Engineer: The target is a STAS/SEC14 domain-containing protein from Hymenobacteraceae, with this sequence: MQVGISKHIKISYRKDMQTVIIRWQQPVSFTEFKLNCLAILGMAKENEAASWLLDCRSKGEVTQQESQWLVEEFYPKALQMVAAQLCVAWLLNPRQMQRLQEGETFTALTEPHPNVHRKAFMTEQEAVDWLEHSIEEYACRPKTN

The starting antibody Fv, its heavy chain (HC) and light chain (LC) each numbered sequentially, is: VH: QVQLQESGPGLVKPSETLSLTCTVSGFSDKQYFDHWVRQAPGKGLEWLGVIDYDGTPIYNTPFTSRLTISVDTSKNQFSLKLSSVTAADTAVYYCARYTKGLRQHWGQGTLVTVSS VL: EIVLTQSPDFQSVTPKEKVTITCRASQSVSNRLHWYQQKPDQSPKLLIKHASTLLSGIPSRFSGSGSGTDFTLTINSLEAEDAATYYCQQNGRPPFTFGQGTKLEIK

Co-folded model of the target and the binder:
């Protein structure tokens, strides 16, 4: 595992939207995926951001292993560390969206959760609009002491 | 001008399913959240649940086993089904659509009576 | 689930007086507390979002304050048309519960 895995992703914070954005630049291994997701937690905690945009359009397939790890390990950790409510927009290409509609591995990413609000989009504008609305609807904000 | 109208039977027998539809007119936004709220006669407001425009619902805890909220985007409608009703489910039922900025559009409410 | 407790349950008030209604949450909801007005035989109307942000078209005599667990709705010079039942609602954590309501009447 190398610090250079940041070359696989661009990660940024948009203060105007209170949103952390991660963009995969290429397909990554499961180990790399986990490290990329853990980097989201670092930036989210630093910026107190409970609204996230995951741009997976160049990541390749979101695997069942990745989906299961997100649901079972990553989201619980994020809820503990960052916020009582999370809003997560997934930006997908047409092939990925078709796989989601076929009920494959993406069902675990998009199934209802009382504290992790997730939705998939094919356009960035729709994803951003949903995050802005969802911050108000679900109060996706950092924990308060 | 956005208008919401609740429709459905005003009288439902105990143990049956209460079914309501909210029809939305004059609405053009692509994204919204649809809520159901009820109010028993002489009582306060009770939030039942919410569904976003692509069909993802969240229900109030006492209703998770009996309540179904659904949305039909093509008809600009959303609906409520509450199974196994009792007299305690007698209430005015309100539908509401929320948009960006918590702008809210409410129906006028419809009384549903649960009686033998 | 978060329980919201309003005070008072009922208040009879003289026009032009200042009215204060409180809402206490069983857990912190940050600023995710909203105030509604409901007149007889009408649907609820959102007055104030996020504890203190007045909605467009709502008279400036209405104001809200508070954060965390303790919130206040204030009507700074009561008008006759303000006779209604007022509810707080939180959306800091599902389910999005309402308070029990506060009924205001005019003396």
């Amino acid at each position: 595992m190398q610090v250079g895995i940041s070359k696989h992703i661009k990660i940024s914070y948009r203060k105007d939207m209170q949103t952390v954005i991660i963009r995969w630049q290429q397909p990554v291994s499961f180990t790399e995926f986990k490290l990329n997701c853990l980097a989201i937690l670092g930036m989210a905690k630093e910026n107190e951001a409970a609204s996230w945009l995951l741009d997976c359009r160049s990541k390749g397939e979101v695997t069942q292993q990745e989906s299961q790890w997100l649901v079972e390990e990553f989201y619980p950790k994020a809820l503990q560390m960052v916020a009582a409510q999370l809003c997560v927009a997934w930006l997908l290409n047409p092939r990925q969206m078709q796989r989601l509609q076929e009920g494959e591995t993406f069902t675990a990413l998009t199934e209802p959760h009382p504290n992790v609000h997730r939705k998939a989009f094919m356009t960035e504008q729709e994803a951003v609009d949903w995050l802005e609305h969802s911050i108000e609807e679900y109060a996706c904000r950092p924990k308060t002491n | 001008q956005v208008q919401l109208q609740e429709s459905g039977p005003g009288l439902v027998k105990p143990s049956e399913t209460l079914s309501l539809t909210c029809t939305v007119s004059g609405f053009s936004d692509k994204q919204y959240f649809d809520h159901w709220v009820r109010q028993a006669p002489g009582k306060g407001l009770e939030w039942l649940g919410v569904i976003d425009y692509d069909g993802t619902p969240i229900y109030n805890t006492p209703f998770t086993s009996r309540l179904t909220i659904s949305v039909d985007t093509s008809k600009n409608q959303f609906s409520l089904k509450l199974s196994s009703v009792t007299a305690a489910d007698t209430a005015v039922y309100y539908c509401a659509r929320y948009t960006k900025g918590l702008r809210q559009h409410w129906g006028q409410g419809t009384l549903v009576t649960v009686s033998s | 689930e978060i329980v919201l407790t309003q005070s008072p349950d009922f208040q009879s008030v003289t026009p032009k007086e200042k009215v204060t209604i409180t809402c206490r949450a069983s857990q912190s909801v940050s600023n995710r507390l909203h105030w509604y007005q409901q007149k007889p035989d009408q649907s609820p109307k959102l007055l104030i979002k996020h504890a203190s942000t007045l909605l467009s078209g709502i008279p400036s005599r209405f104001s809200g304050s508070g954060s965390g667990t303790d919130f206040t709705l204030t009507i700074n010079s009561l008008e006759a048309e303000d006779a209604a039942t007022y509810y707080c609602q939180q959306n800091g954590r599902p389910p999005f519960t309402f308070g029990q309501g506060t009924k205001l009447e005019i003396k």

Analyst: All the structures and binding effects here are computed estimates, and only experiments could confirm them.

Engineer: What does HC F33N do to the starting design?

Analyst: Predicted affinity falls. The edit replaces an aromatic ring in CDR-H1 with a small polar amide. Neither design can be placed reliably on the target, so there are no contacts to explain the drop. The starting design remains the current lead.

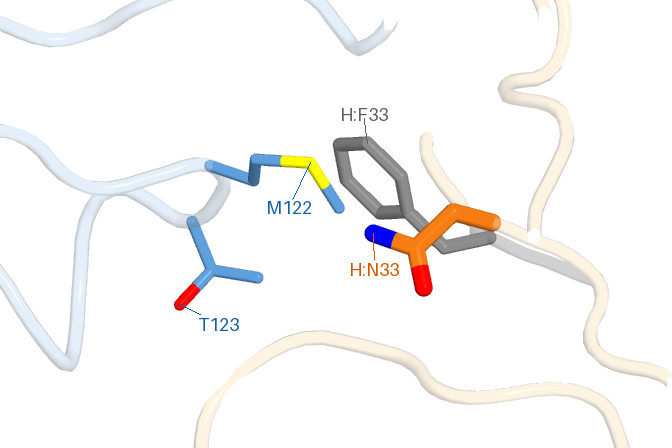
HC F33N is shown near target M122 and T123, with the old binder laid onto the new pose, the old side chain gray, the new one orange and target residues blue. In every panel, a dashed line is a polar contact in that particular model; some don't hold up in repeat predictions, and the text doesn't count them.

Engineer: How does LC G92N fare?

Analyst: It is predicted to be helpful, and this design becomes the current lead. With glycine at this CDR-L3 position, the binder's placement is uncertain. With asparagine it has a defined pose, in which the new residue hydrogen-bonds to target R141 and the backbone of target N145. A side chain here probably gives the loop a hold on the target's C-terminal tail.

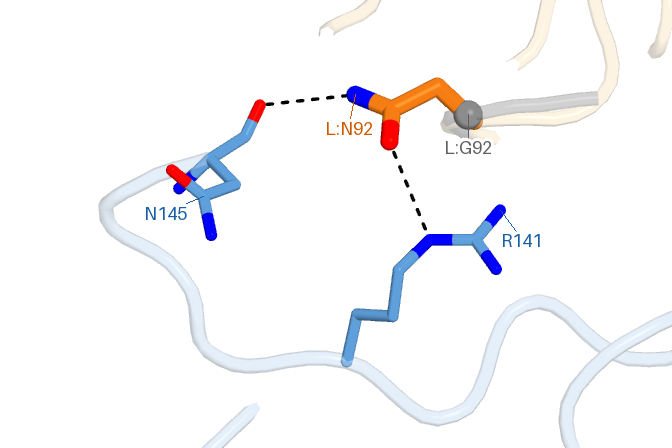
LC G92N is shown with target R141 and N145, the old binder laid onto the new pose.

Engineer: What happens with HC Y32N + HC L102H?

Analyst: Predicted affinity falls steeply, so neither edit is kept. In the current lead, HC Y32 in CDR-H1 only grazes target H133, while HC L102 in CDR-H3 rests against target E136. The edited design has no dependable pose. The leucine has the closer contact to lose, but the tyrosine could be supporting its own loop, and the two effects cannot be separated.

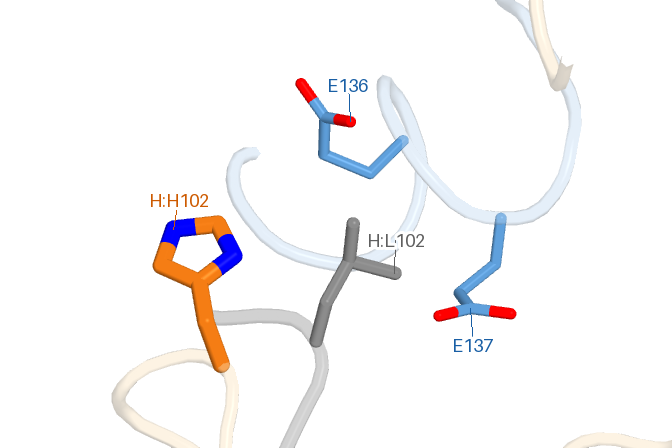
HC L102H is shown beside target E136 and E137.

Engineer: And HC T56V?

Analyst: That edit is predicted to be harmless, with no gain either, and the current lead stays. HC T56 in CDR-H2 lies against target P112 and H113, hydrogen-bonds to the H113 backbone, and uses its own backbone to bond to target Y138. Valine, similar in size but without the hydroxyl, keeps only a faint touch on Y138. The backbone bond from HC D52 to target Y138 also goes, so these contacts appear dispensable.

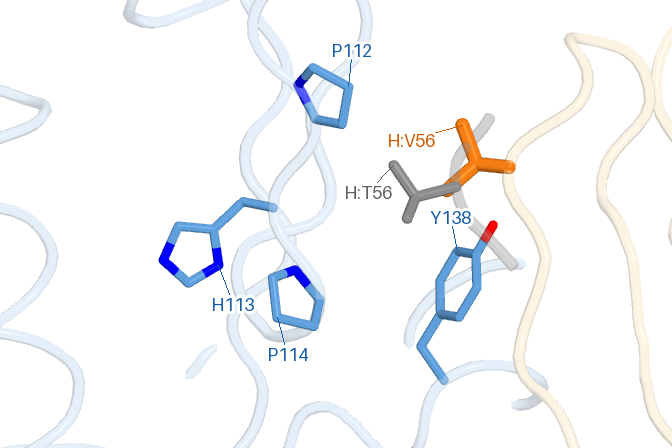
HC T56V is shown with target P112, H113, P114 and Y138.

Engineer: What about LC N91R?

Analyst: Predicted affinity is about level, and the edit is not carried forward. LC N91 in CDR-L3 hydrogen-bonds to the side chain and backbone of target E136. Arginine instead forms a salt bridge with target E137 and bonds through its backbone to target R141. Elsewhere, HC K100 gains contact with target D129, while LC F96 leaves target A139 and HC D52 loses its backbone bond to target Y138. The gains and losses plausibly cancel.

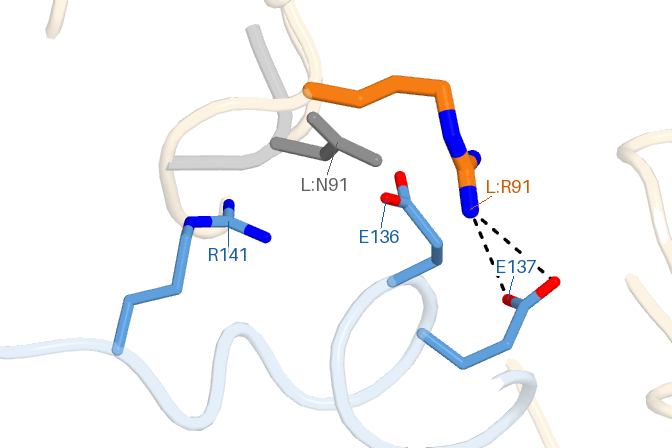
LC N91R is shown with target E136, E137 and R141.

Engineer: What is the effect of HC H35R?

Analyst: The predicted effect is strongly negative, and histidine stays. HC H35 in CDR-H1 hydrogen-bonds to target E137, whereas the arginine design cannot be positioned with confidence. Arginine might seem a natural partner for glutamate, but this position usually lies at the base of an antibody's binding site, where a longer side chain may not fit.

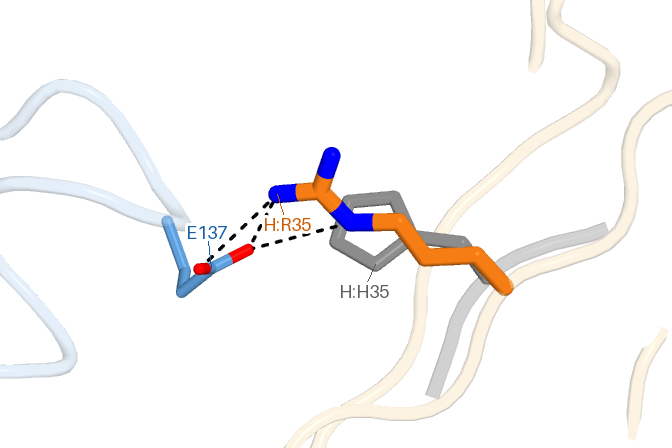
HC H35R is shown next to target E137.

Engineer: How does the design with HC F33L + HC T56Q compare?

Analyst: The pair is predicted to be very harmful and is set aside. HC F33 nestles against target H133, S134, E137 and Y138, and HC T56 meets target P112, H113 and Y138. After the edits, no reliable pose remains. Leucine may cover that stretch of helix less well than a flat ring does. The tolerance for valine at HC 56 also points toward the lost ring, though glutamine could carry a cost of its own.

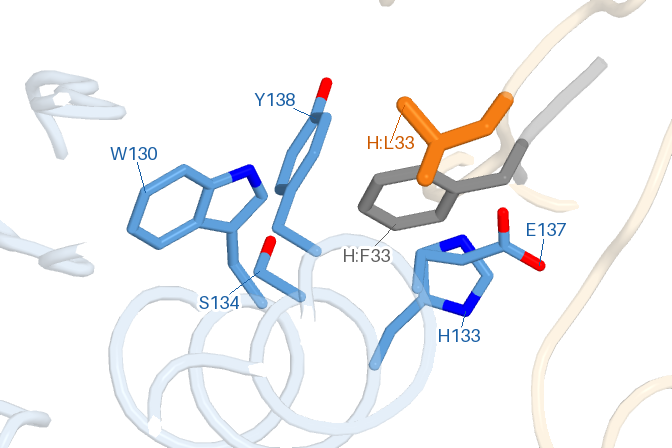
HC F33L is shown among target W130, H133, S134, E137 and Y138.

Engineer: What comes of HC Q31Y + HC D52M?

Analyst: Predicted affinity falls a long way, leaving the current lead in place. HC Q31 in CDR-H1 hydrogen-bonds to the backbones of target E126 and W130 and leans on W130. HC D52 in CDR-H2 makes a salt bridge with target K119, hydrogen-bonds to target W130 and contacts target Y138. The new design's placement is unclear. Methionine cannot supply the negative charge, and tyrosine is bulkier than glutamine, so either edit or both could be responsible.

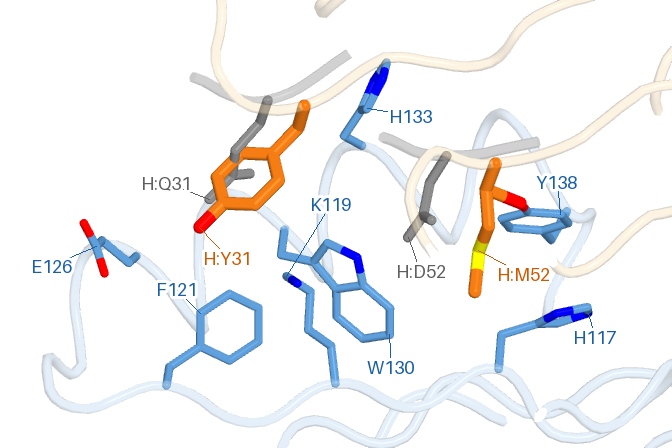
HC Q31Y + HC D52M is shown with target residues including K119, E126, W130 and Y138.

Engineer: And HC Q31F + HC Y53K?

Analyst: Here the predicted effect is negative, and neither edit is adopted. Phenylalanine at HC 31 trades the glutamine's hydrogen bonds for packing against target F121, D129, W130 and H133. HC Y53 in CDR-H2 lies against target K119 and W130, and lysine there puts a positive charge beside K119. HC D52 loses its salt bridge to target K119 and its backbone bond to target Y138, although HC K30 gains a bridge to target E126. Both repulsion and lost polar bonds may contribute.

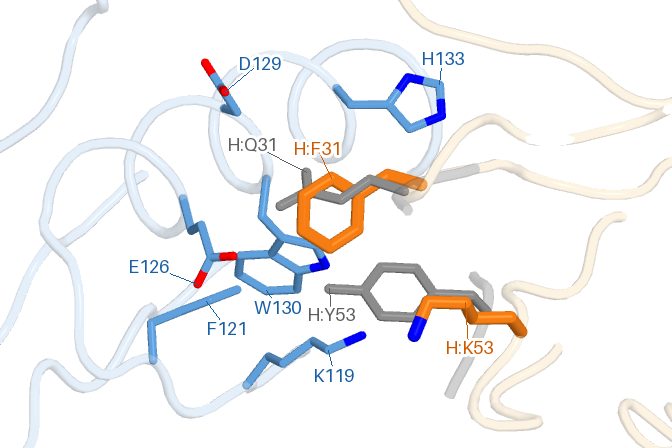
HC Q31F + HC Y53K is shown with target K119, F121, E126, D129, W130 and H133.

Engineer: What does LC S28T + LC R32L do?

Analyst: Predicted affinity falls sharply, and the current lead is unchanged. Both positions are in CDR-L1. LC S28 hardly reaches target N145, while LC R32 forms a salt bridge with target E136 and sits against the similarly charged target R141. The edited binder has no trustworthy pose. Losing the salt bridge is a likely cause, but this pair does not isolate it.

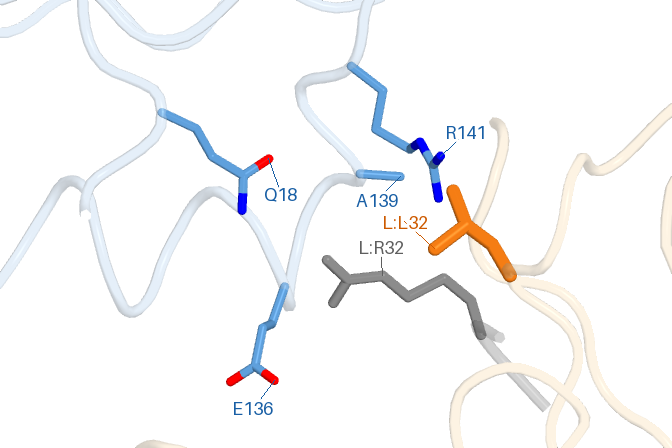
LC R32L is shown with target Q18, E136, A139 and R141.

Engineer: How about LC N92Y?

Analyst: The predicted effect is roughly neutral, so asparagine stays. Its hydrogen bonds to target R141 and N145 give way to tyrosine packing against target R141 and T144, with a bond from the tyrosine's backbone to R141. LC R93 also gains a hydrogen bond to target T144, and HC K30 a salt bridge to target E126. This position seems able to hold the tail through either an amide or a ring.

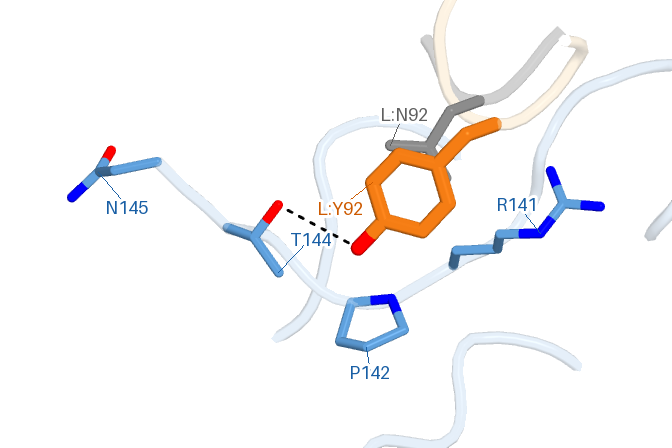
LC N92Y is shown with target R141, P142, T144 and N145.

Engineer: What happens with LC P94Q?

Analyst: Predicted affinity rises substantially, and the current lead now carries LC G92N + LC P94Q. The proline in CDR-L3 rests against target Q85 and A139, whereas glutamine hydrogen-bonds to the backbone of target Y138. Meanwhile, HC D52 and HC T56 lose their backbone bonds to target Y138, and HC D52 no longer packs against it. The new bond may anchor the end of the helix better, and removing proline may also let the loop relax.

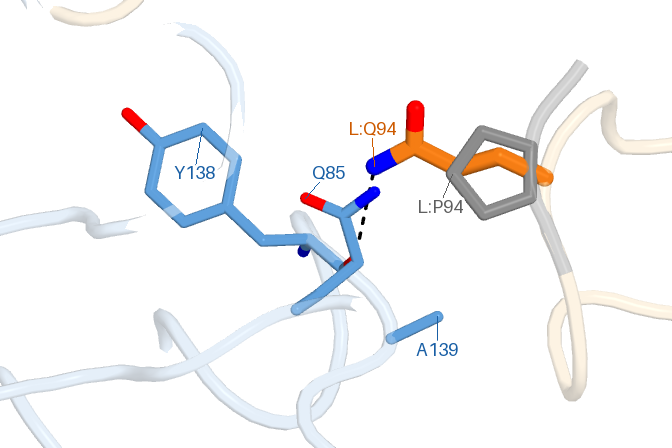
LC P94Q is shown with target Q85, Y138 and A139.

Engineer: How does HC Q31F + LC F96K fare?

Analyst: The combination is predicted to be harmful and is not kept. HC 31 again loses its hydrogen bonds, with phenylalanine now lying against target F121 and E126. LC F96 in CDR-L3 covers target E137 and A139, while lysine bonds to the E137 backbone instead. HC K100 also loses its packing against target E132. New contacts from HC D54 to target K119, LC H34 to target E136 and LC Q94 to target Y138 apparently do not compensate. Neither edit can be blamed alone.

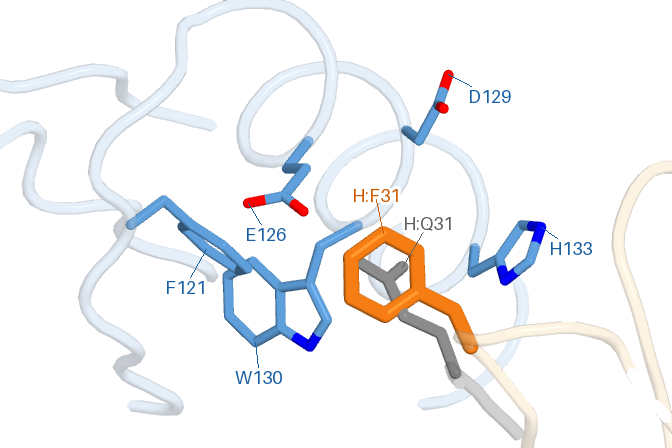
HC Q31F is shown with target F121, E126, D129, W130 and H133.

Engineer: What is the effect of LC R32P?

Analyst: Predicted affinity falls, so arginine stays. Proline still touches target R141 and removes the like-charge pairing, but it gives up the salt bridge to target E136. LC N91 loses a hydrogen bond to that glutamate too, and LC R93 swaps its bonds to the backbones of target P142 and N145 for bonding to target T144. Engaging target E136 seems worth the nearby repulsion, though proline may also distort the loop.

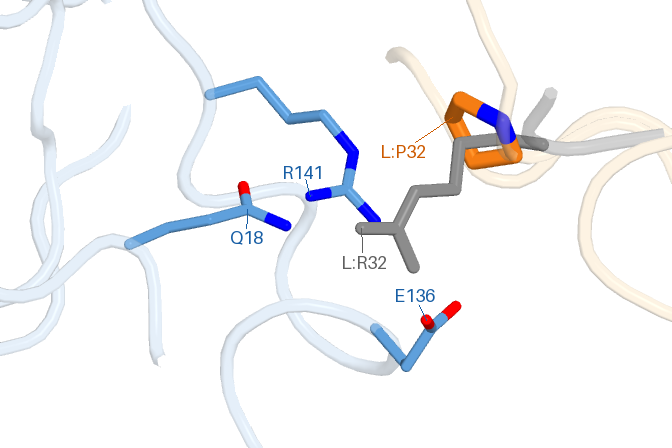
LC R32P is shown with target Q18, E136 and R141.

Engineer: What about HC Y53S + LC R93Q?

Analyst: The predicted effect is positive, and both edits join the current lead. HC Y53 lies against target K119, which serine only brushes. LC R93 in CDR-L3 bonds to the backbones of target P142, K143 and N145 and rests on K143, whereas glutamine just grazes target A139. Both positions lose contact, so the contacts do not explain the gain. Removing a positive charge near the basic tail might help, but neither edit is isolated.

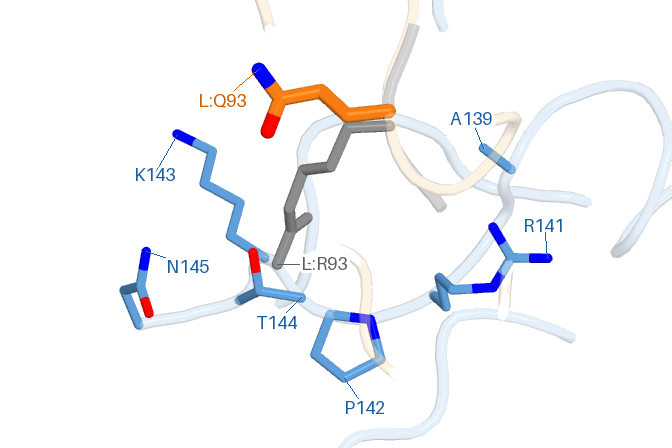
LC R93Q is shown with target A139 and R141 through N145.

Engineer: Which design ranks best overall?

Analyst: The one with HC Y53S + LC G92N + LC R93Q + LC P94Q. Its predicted affinity is far above that of the starting design, and its interface is modelled with confidence. Its sequence is: VH: QVQLQESGPGLVKPSETLSLTCTVSGFSDKQYFDHWVRQAPGKGLEWLGVIDSDGTPIYNTPFTSRLTISVDTSKNQFSLKLSSVTAADTAVYYCARYTKGLRQHWGQGTLVTVSS VL: EIVLTQSPDFQSVTPKEKVTITCRASQSVSNRLHWYQQKPDQSPKLLIKHASTLLSGIPSRFSGSGSGTDFTLTINSLEAEDAATYYCQQNNQQPFTFGQGTKLEIK

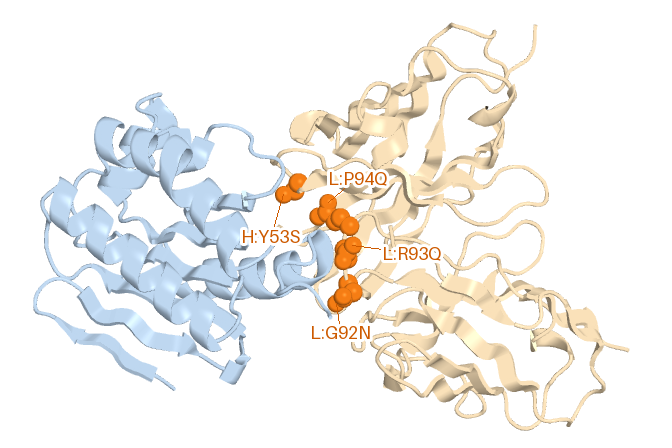
The whole final complex is shown with the target pale blue, the binder pale orange and the side chains that differ from the start as orange spheres.

Engineer: What does this target want from a binder?

Analyst: The predictions favor a close fit along the acidic helix from target E126 to Y138. Aromatic rings at HC F33, HC Y98 and LC F96 pack around target E137, which hydrogen-bonds to HC H35. Target E136 takes a positive charge from LC R32, polar partners from LC H50 and LC N91, and nonpolar packing from HC L102. HC K100 pairs with target D129 and E132, and the amide of HC Q31 bonds to the helix backbone. Beside the helix, target K119 is matched by the acidic HC D52 and HC D54.

The clearest predicted gains come from glutamine at LC 94, which reaches the backbone of target Y138, and from replacing glycine at LC 92, where asparagine and tyrosine do about equally well. Serine at HC 53 and glutamine at LC 93 are favored as a pair, while valine at HC 56 and arginine at LC 91 are tolerated.

The predictions argue against asparagine at HC 33, arginine at HC 35 and proline at LC 32. With less certainty, because the edits come in pairs, they also disfavor aromatic rings at HC 31, losing the acid at HC 52, and lysine at HC 53 or LC 96.